# A minibinder at the surface of a nuclear transport factor 2 family protein

The target, a nuclear transport factor 2 family protein from Pseudomonadaceae: MDKQLPPPIAAFYSLSNGQEGLLLGQCFSADAVVVDERRSHVGLDEISAWLSEAQRLYRFRAEPLEFLDQGAQAIIPTKVTGTFPGSPIELRYVFHINGERIERLEIR

The starting design, an 80-residue minibinder: SRNVNDLAVVMFRLLLRRPFERVYTVRVPKGDKPVEEQLEEWRRWLAERGYLMYADYELLGEDDDSELYRVRFRLEEKPR

Predicted structure:
């Protein structure tokens, strides 16, 4: 079943999965925040560092399973597959979009 | 189920900042590998990728389907 994700979210998944030619600033606003449990990554430089290190360590692919549009936020259960023990896992990505860019991403 | 169940989920969410130490409640389904074996697989996987993982665990209890452990672990980068 095909999903129609908002453009910045679709771009985020493509970027996460290694698509060349995409820039982080095309997905996230300049002051966006990624919240991962007890840590926040604020702004493009920190988010870039976070994403790059996760990609290098886990070598994962992220597949959106469903799009639960709740207006102010989008909840996307995501299958994450990689070389780590216990792969695959399912995580819950919660996006807040401001127009054309992601302002906040929480991973649950 | 909840926010802390599978070791793989816990480890994937582990932040790469150091030094760090984390304590989690981990659920191990009774049909799965023992927690010791799962931790050893992660230790080896991380060692191959430049990290040293130290872990201990304590059985907290169980329900119908799972054992529940408190796992304390610390992650360090290996010297170059």
């Amino acid at each position: 079943m095909d999903k129609q994700l908002p453009p910045p979210i679709a771009a985020f998944y493509s970027l996460s999965n290694g698509q060349e030619g995409l820039l982080l600033g095309q997905c996230f606003s300049a002051d966006a925040v990624v919240v991962d449990e007890r840590r926040s990554h604020v702004g493009l430089d920190e988010i870039s560092a976070w994403l790059s290190e996760a990609q290098r360590l886990y070598r994962f692919r992220a597949e959106p399973l469903e799009f639960l549009d709740q207006g102010a936020q989008a909840i996307i259960p995501t299958k994450v597959t990689g070389t780590f023990p216990g792969s695959p896992i399912e995580l819950r990505y919660v996006f807040h979009i401001n127009g054309e860019r992601i302002e906040r991403l929480e991973i649950r | 189920s909840r926010n802390v169940n599978d070791l793989a989920v816990v480890m994937f969410r582990l932040l790469l900042r150091r030094p760090f130490e984390r304590v989690y409640t981990v659920r191990v389904p009774k049909g799965d590998k023992p927690v010791e074996e799962q931790l050893e697989e992660w230790r080896r996987w991380l060692a191959e990728r430049g990290y040293l993982m130290y872990a201990d665990y304590e059985l907290l209890g169980e329900d119908d389907d799972s054992e529940l452990y408190r796992v304390r672990f610390r992650l360090e980068e290996k010297p170059r």

The target's site combined a hydrophobic patch, including L57, Y58, F84, P85, I89 and L91, with charged residues such as D36, E37, E53 and R108. Every structure and outcome here came from modelling, and none was measured. A script made replacements in the best binder so far, which we'll call the template.

## The second helix and the target's P85 loop

We began with E41M, in the binder's second helix, where the glutamate lay against the target's P85. Here the replacement kept predicted binding steady, so the template stayed. Methionine made the same contact, suggesting that the charge mattered little.

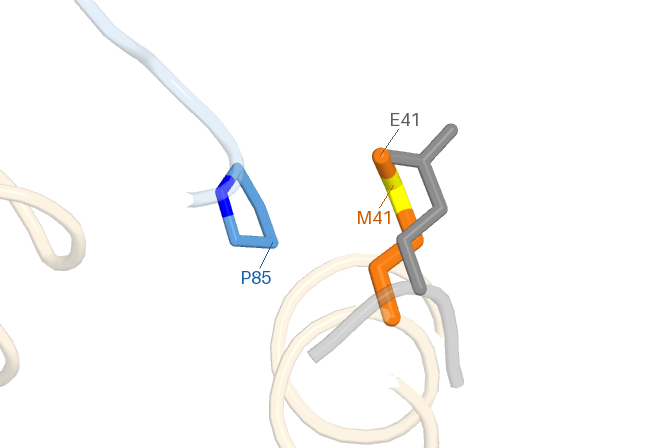
E41M beside the target's P85, with the old side chain gray, the new one orange and target residues blue. Here and below, any dashes link polar atoms that lie close in one sampled model; some don't hold up in repeat predictions, and the text doesn't count them.

Next came W42I with W45I. Both tryptophans touched the target's Y58, F84 and P85, and W45 also reached L57 and hydrogen-bonded to T83. Of the two designs, the better predicted binder was the template. The mutant could not be placed reliably. Two short, branched side chains probably covered too little of the patch, though we couldn't separate their effects.

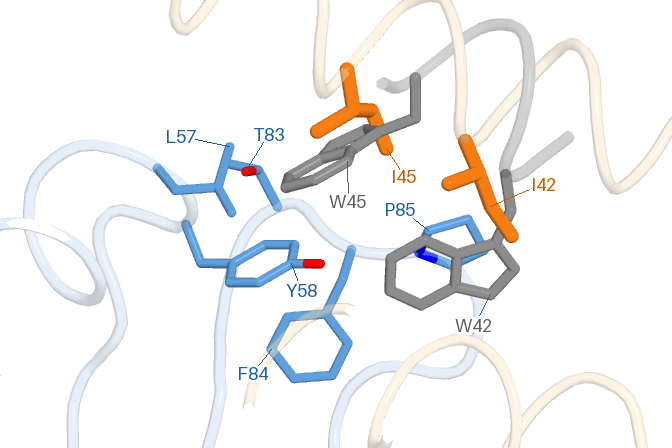
W42I and W45I with the target's L57, Y58, T83, F84 and P85.

## The first helix and the polar rim

V9A was paired with V35L. In the first helix, V9 rested on the target's I89; in the second, V35 had no lasting target contact. The mutant outperformed the template in the prediction and took its place. A9 only grazed I89 and L91, and L35 stayed off the interface. Elsewhere, two hydrogen bonds went, while the binder's R22 and Y24 bonded to the target's D36, and its L46 met L57. Perhaps the binder seated better, but neither replacement could be credited alone.

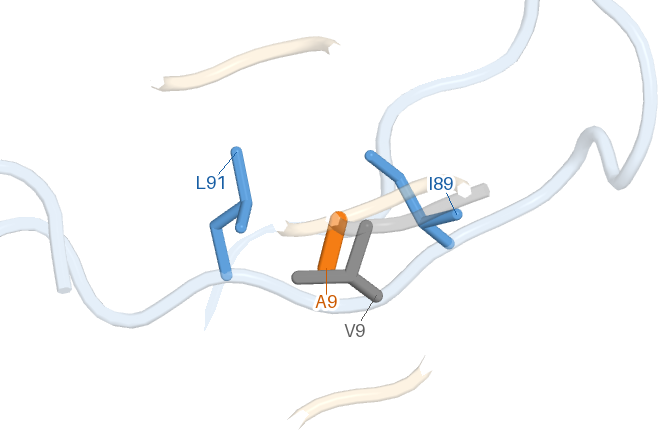
V9A near the target's I89 and L91.

Y51L changed a tyrosine in the second strand that hydrogen-bonded to the target's E53 and leaned on L57. Here the replacement lowered predicted binding. Leucine hardly reached L57 and had no hydroxyl for E53, so it probably gave up both jobs.

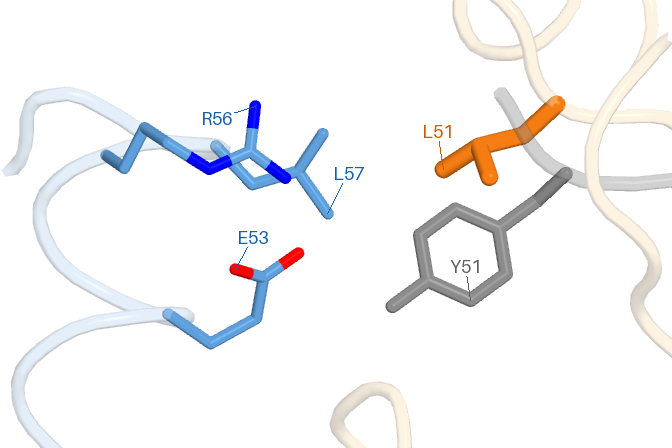
Y51L with the target's E53, R56 and L57.

Then we had R17P with E41A. The loop residue R17 brushed the target's D36 and S40, and E41 lay on P85. Between template and mutant, the prediction favored neither, and we kept the template. P17 met the target's E53, while even alanine at 41 still touched P85. Neither long, charged side chain seemed essential.

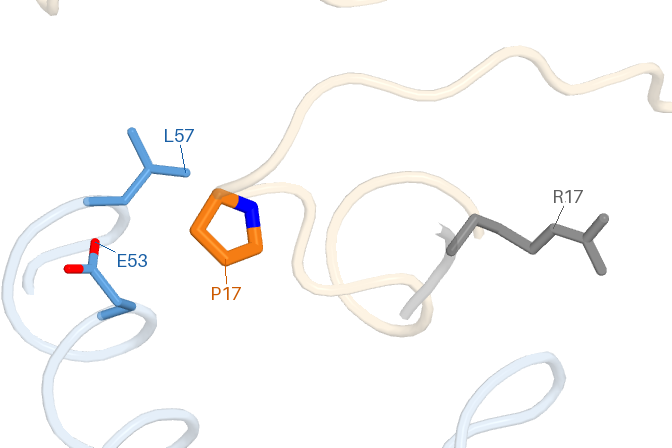
R17P near the target's E53 and L57, with the old binder laid onto the new pose.

A9D and Y51E introduced two acids. A9 skimmed the target's I89 and L91, and Y51 held E53 and L57. The mutant fell below the template in predicted binding, and its placement was uncertain. Aspartate beside hydrophobic residues could have been costly, as could glutamate facing the negative E53.

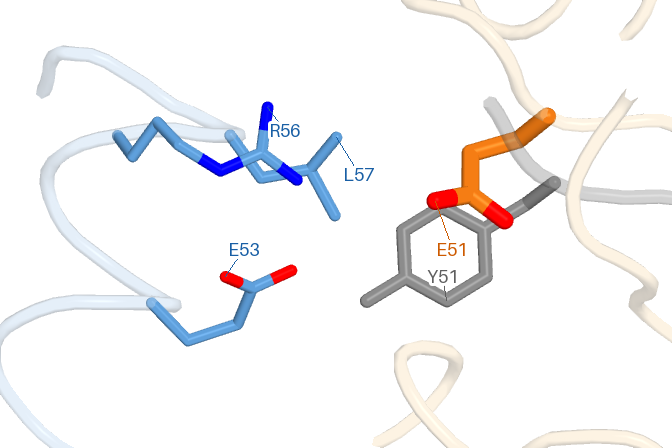
Y51E with the target's E53, R56 and L57.

F12Y came with R49L. From the first helix, F12 nestled among the target's Y58, F60, V80, I89 and L91; from the second, R49 lay along L57. Here the pair reduced computed binding. Y12 gained F84 and a backbone hydrogen bond to Y58 but lost F60, and L49 scarcely met L57. A hydroxyl may have suited that oily pocket poorly, or leucine may have been too short.

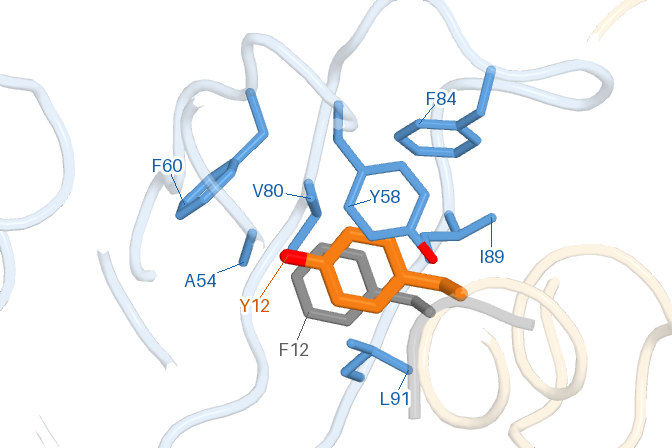
F12Y among the target's A54, Y58, F60, V80, F84, I89 and L91.

Next were M11W and Y24H. M11, in the first helix, made a backbone hydrogen bond with the target's Y58, and Y24, in the first strand, hydrogen-bonded to D36. Of the two designs, the template was expected to bind better. The mutant had no dependable pose, leaving us unable to tell whether tryptophan's bulk or histidine's shorter reach was responsible.

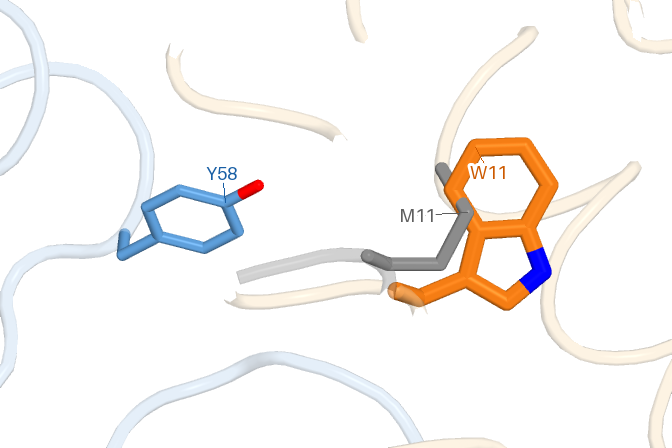
M11W beside the target's Y58.

## The aromatic contacts and their neighbors

W45F replaced a tryptophan that spanned the target's L57, Y58, T83, F84 and P85 and hydrogen-bonded to T83's backbone. The mutant surpassed the template in predicted binding and became the new template. Phenylalanine gave up that bond and L57 but kept the other packing. A compact aromatic ring apparently fitted well enough to do without the bond.

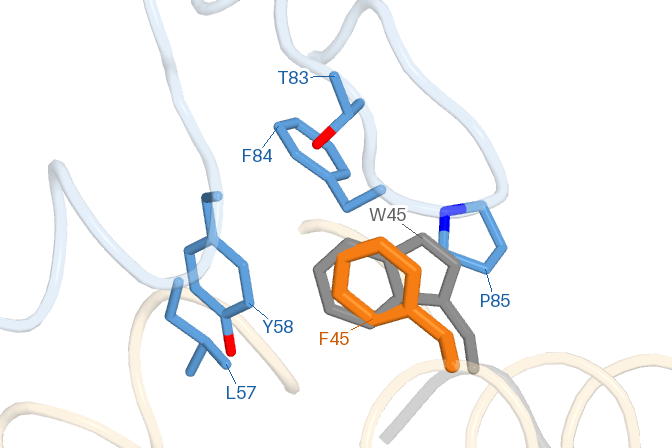
W45F against the target's L57, Y58, T83, F84 and P85.

E41N was combined with Y51F. E41 still touched the target's P85, while Y51 contacted E53 and L57 and hydrogen-bonded to the former. Here the replacements weakened predicted binding. N41 kept P85 and F51 kept L57, but E53 was released, and the binder's R13 lost a salt bridge to the target's D36. Given the earlier tolerance at 41, the missing hydroxyl was the likelier cause.

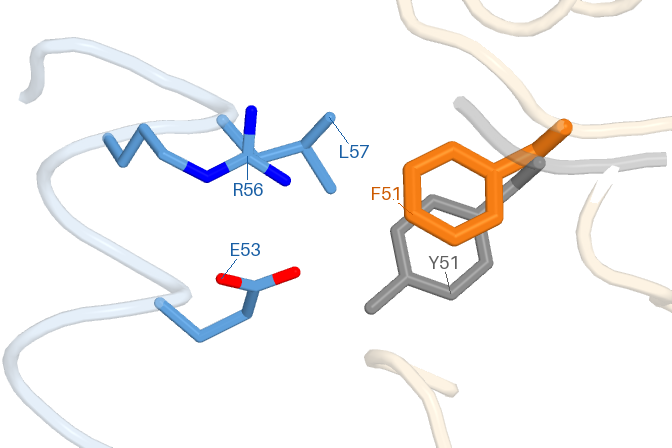
Y51F with the target's E53, R56 and L57.

Then came F12L with R22P. F12 filled its hydrophobic pocket, and R22, in the first strand, now formed a salt bridge with the target's E37. The better predicted binder of the two was the template. L12 gained the target's F84 but lost F60 and L91, and P22 made no lasting contact. An underfilled pocket, the missing bridge or a strand disturbed by proline could each have contributed.

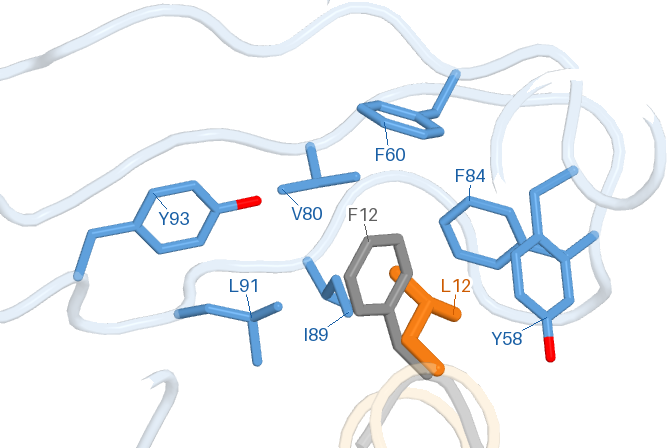
F12L among the target's Y58, F60, V80, F84, I89, L91 and Y93.

R18Q and R49Y exchanged two arginines. The loop residue R18 touched the target's H41, while R49 lay on L57 and made a backbone hydrogen bond with R56. The mutant underperformed the template in the model. Y49 kept both contacts and added the target's R59, whereas Q18 lost hold. Removing two positive charges near acidic target residues may have hurt, but the contacts didn't settle it.

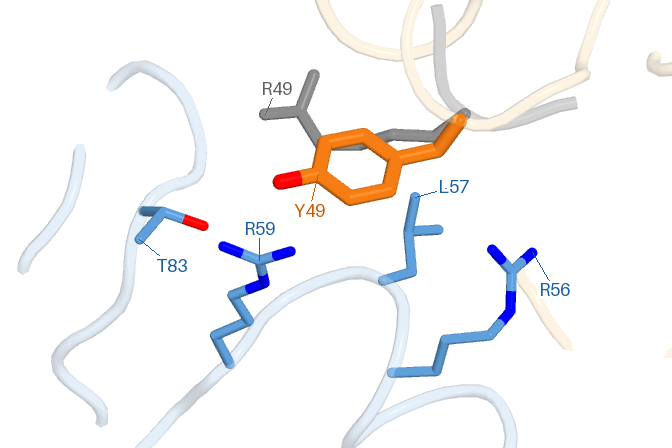
R49Y with the target's R56, L57, R59 and T83.

Y51H returned to the tyrosine on the target's E53 and L57. Here histidine lowered expected binding. It hydrogen-bonded to both E53 and R56 and still touched L57, but no longer packed against E53, and the binder's R49 lost its bond to R56. Hydrogen bonding alone was apparently insufficient; tyrosine's reach and ring surface probably counted too.

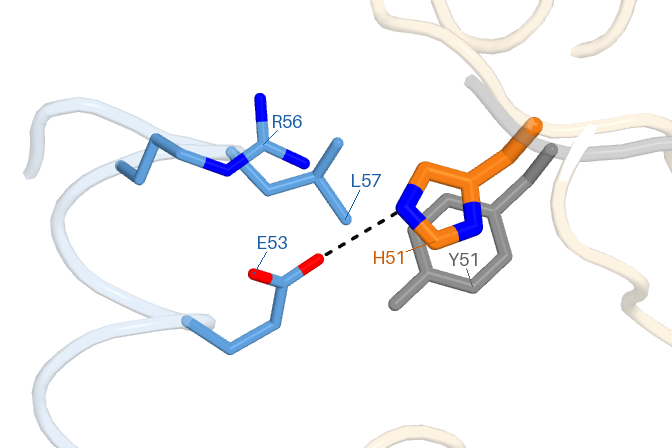
Y51H with the target's E53, R56 and L57.

F12W and R13H changed neighbors in the first helix. F12 occupied its pocket, while R13 touched the target's L91 and R108 and formed a salt bridge with D36. Of template and mutant, the prediction preferred the template. W12 kept all the pocket contacts and added F84, while H13 touched I107 and R108 without the bridge. The lost charge pair was a plausible cause, although crowding by tryptophan remained possible.

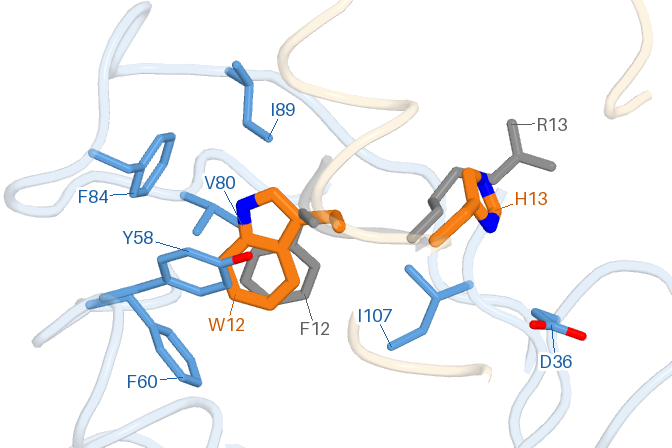
F12W and R13H with the target's D36, Y58, F60, V80, F84, I89 and I107.

## The loop after the first helix and the target's L57

L16M altered a loop leucine that touched the target's D36, W50 and I107 and made backbone hydrogen bonds with S40 and H41. The mutant roughly matched the template in predicted binding and was not kept. Methionine added the target's V34 and V35 but lost the H41 bond, which looked like an even trade between hydrophobic side chains.

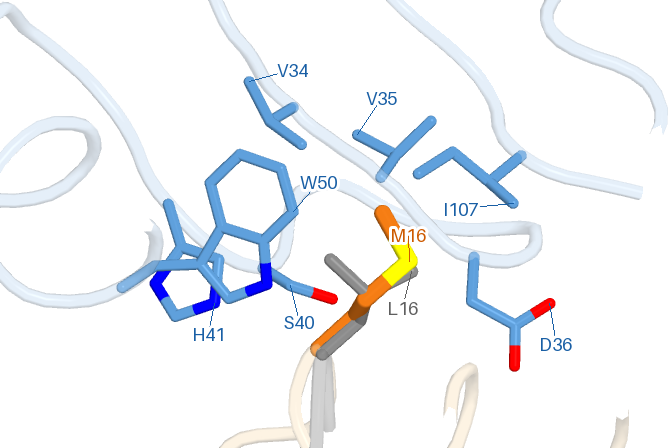
L16M with the target's V34, V35, D36, S40, H41, W50 and I107.

Next door, L15P replaced a leucine resting on the target's A54, L57 and Y58. Here the replacement raised predicted binding greatly, giving us a new template. Proline itself only brushed D36, but the binder shifted: F12 gained the target's F84, and R13 swapped its salt bridge from D36 to E37 and reached I107. Proline restricts the backbone, so it probably helped by shaping the loop.

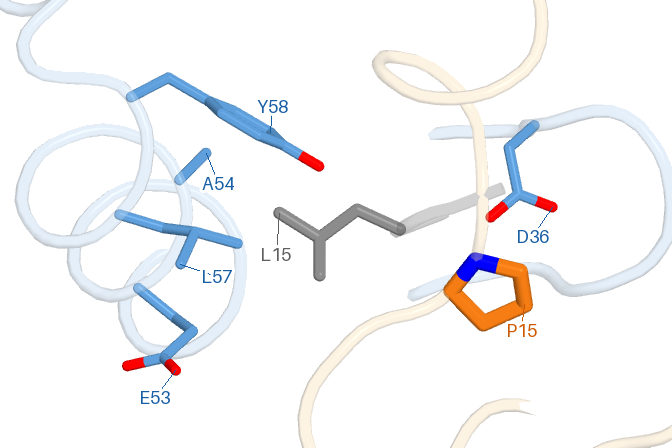
L15P with the target's D36, E53, A54, L57 and Y58.

P15A then changed that proline, with its faint contact to the target's D36. Of the two, the template was the better predicted binder. Alanine touched Y58, but the binder's L16 lost the target's L57, and its R17 lost E53. That suggested proline's rigidity mattered more than simply being smaller than leucine.

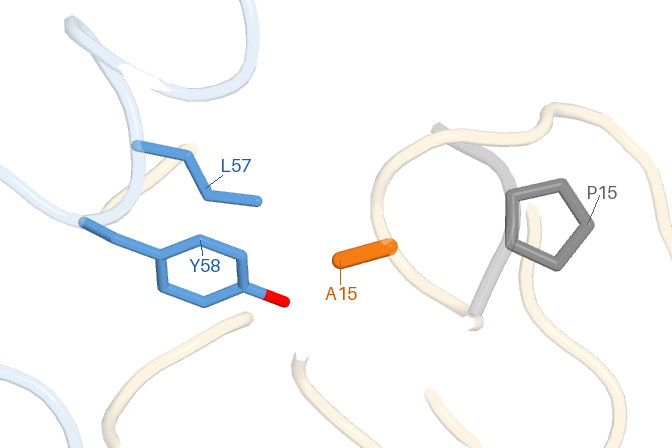
P15A near the target's L57 and Y58, with the old binder laid onto the new pose.

L46N changed a second-helix leucine that pressed on the target's L57. The mutant trailed the template in computed binding. Asparagine hardly touched L57, and the binder's W42 lost a hydrogen bond to the backbone of P85. A polar amide was probably a poor partner for the target's leucine.

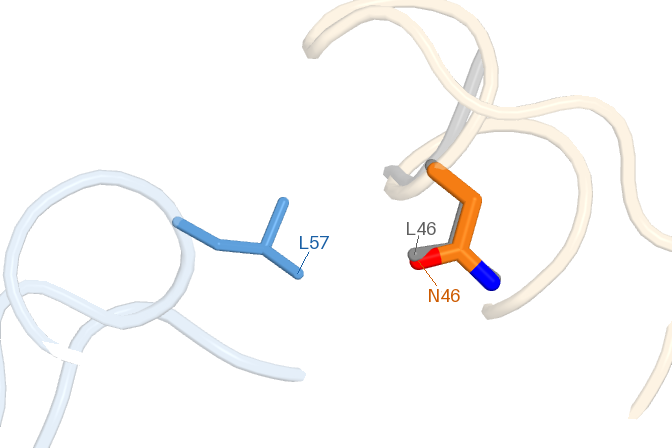
L46N beside the target's L57.

## The whole interface

The best design carried V9A, L15P, V35L and W45F. It had a confidently modelled interface and was predicted to bind far better than the start.

Its sequence: SRNVNDLAAVMFRLPLRRPFERVYTVRVPKGDKPLEEQLEEWRRFLAERGYLMYADYELLGEDDDSELYRVRFRLEEKPR

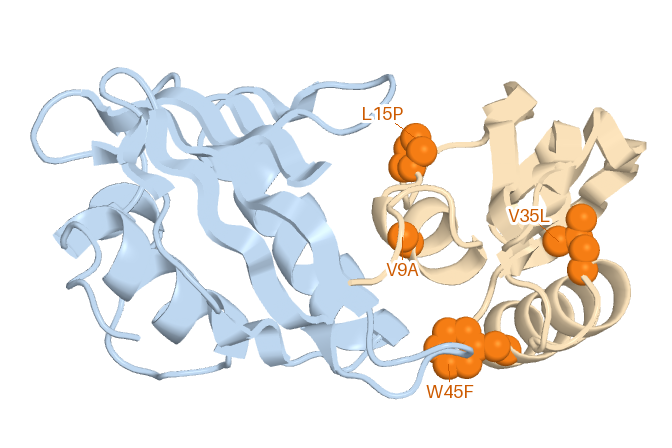
The final complex, with the target pale blue, the binder pale orange and side chains that differ from the start as orange spheres.

So what did this target want? The predictions favored an aromatic core: phenylalanine at binder position 12, in the pocket running from the target's Y58 to L91, with W42 and F45 over Y58, F84 and P85. They favored leucine at binder position 46 against the target's L57, tyrosine at 51 to engage both L57 and E53, and proline at 15, apparently to set the loop. At the rim, the best model paired the binder's R13 with the target's E37. Binder position 41 was tolerant, and 16 accepted methionine before the pose shifted.

The predictions argued against a polar residue at 46 and against every alternative tried at 51. With less certainty, because the replacements came in pairs, they also disfavored isoleucines at 42 and 45, acids at 9 and 51, and changing F12 or the arginines at 13, 18, 22 and 49.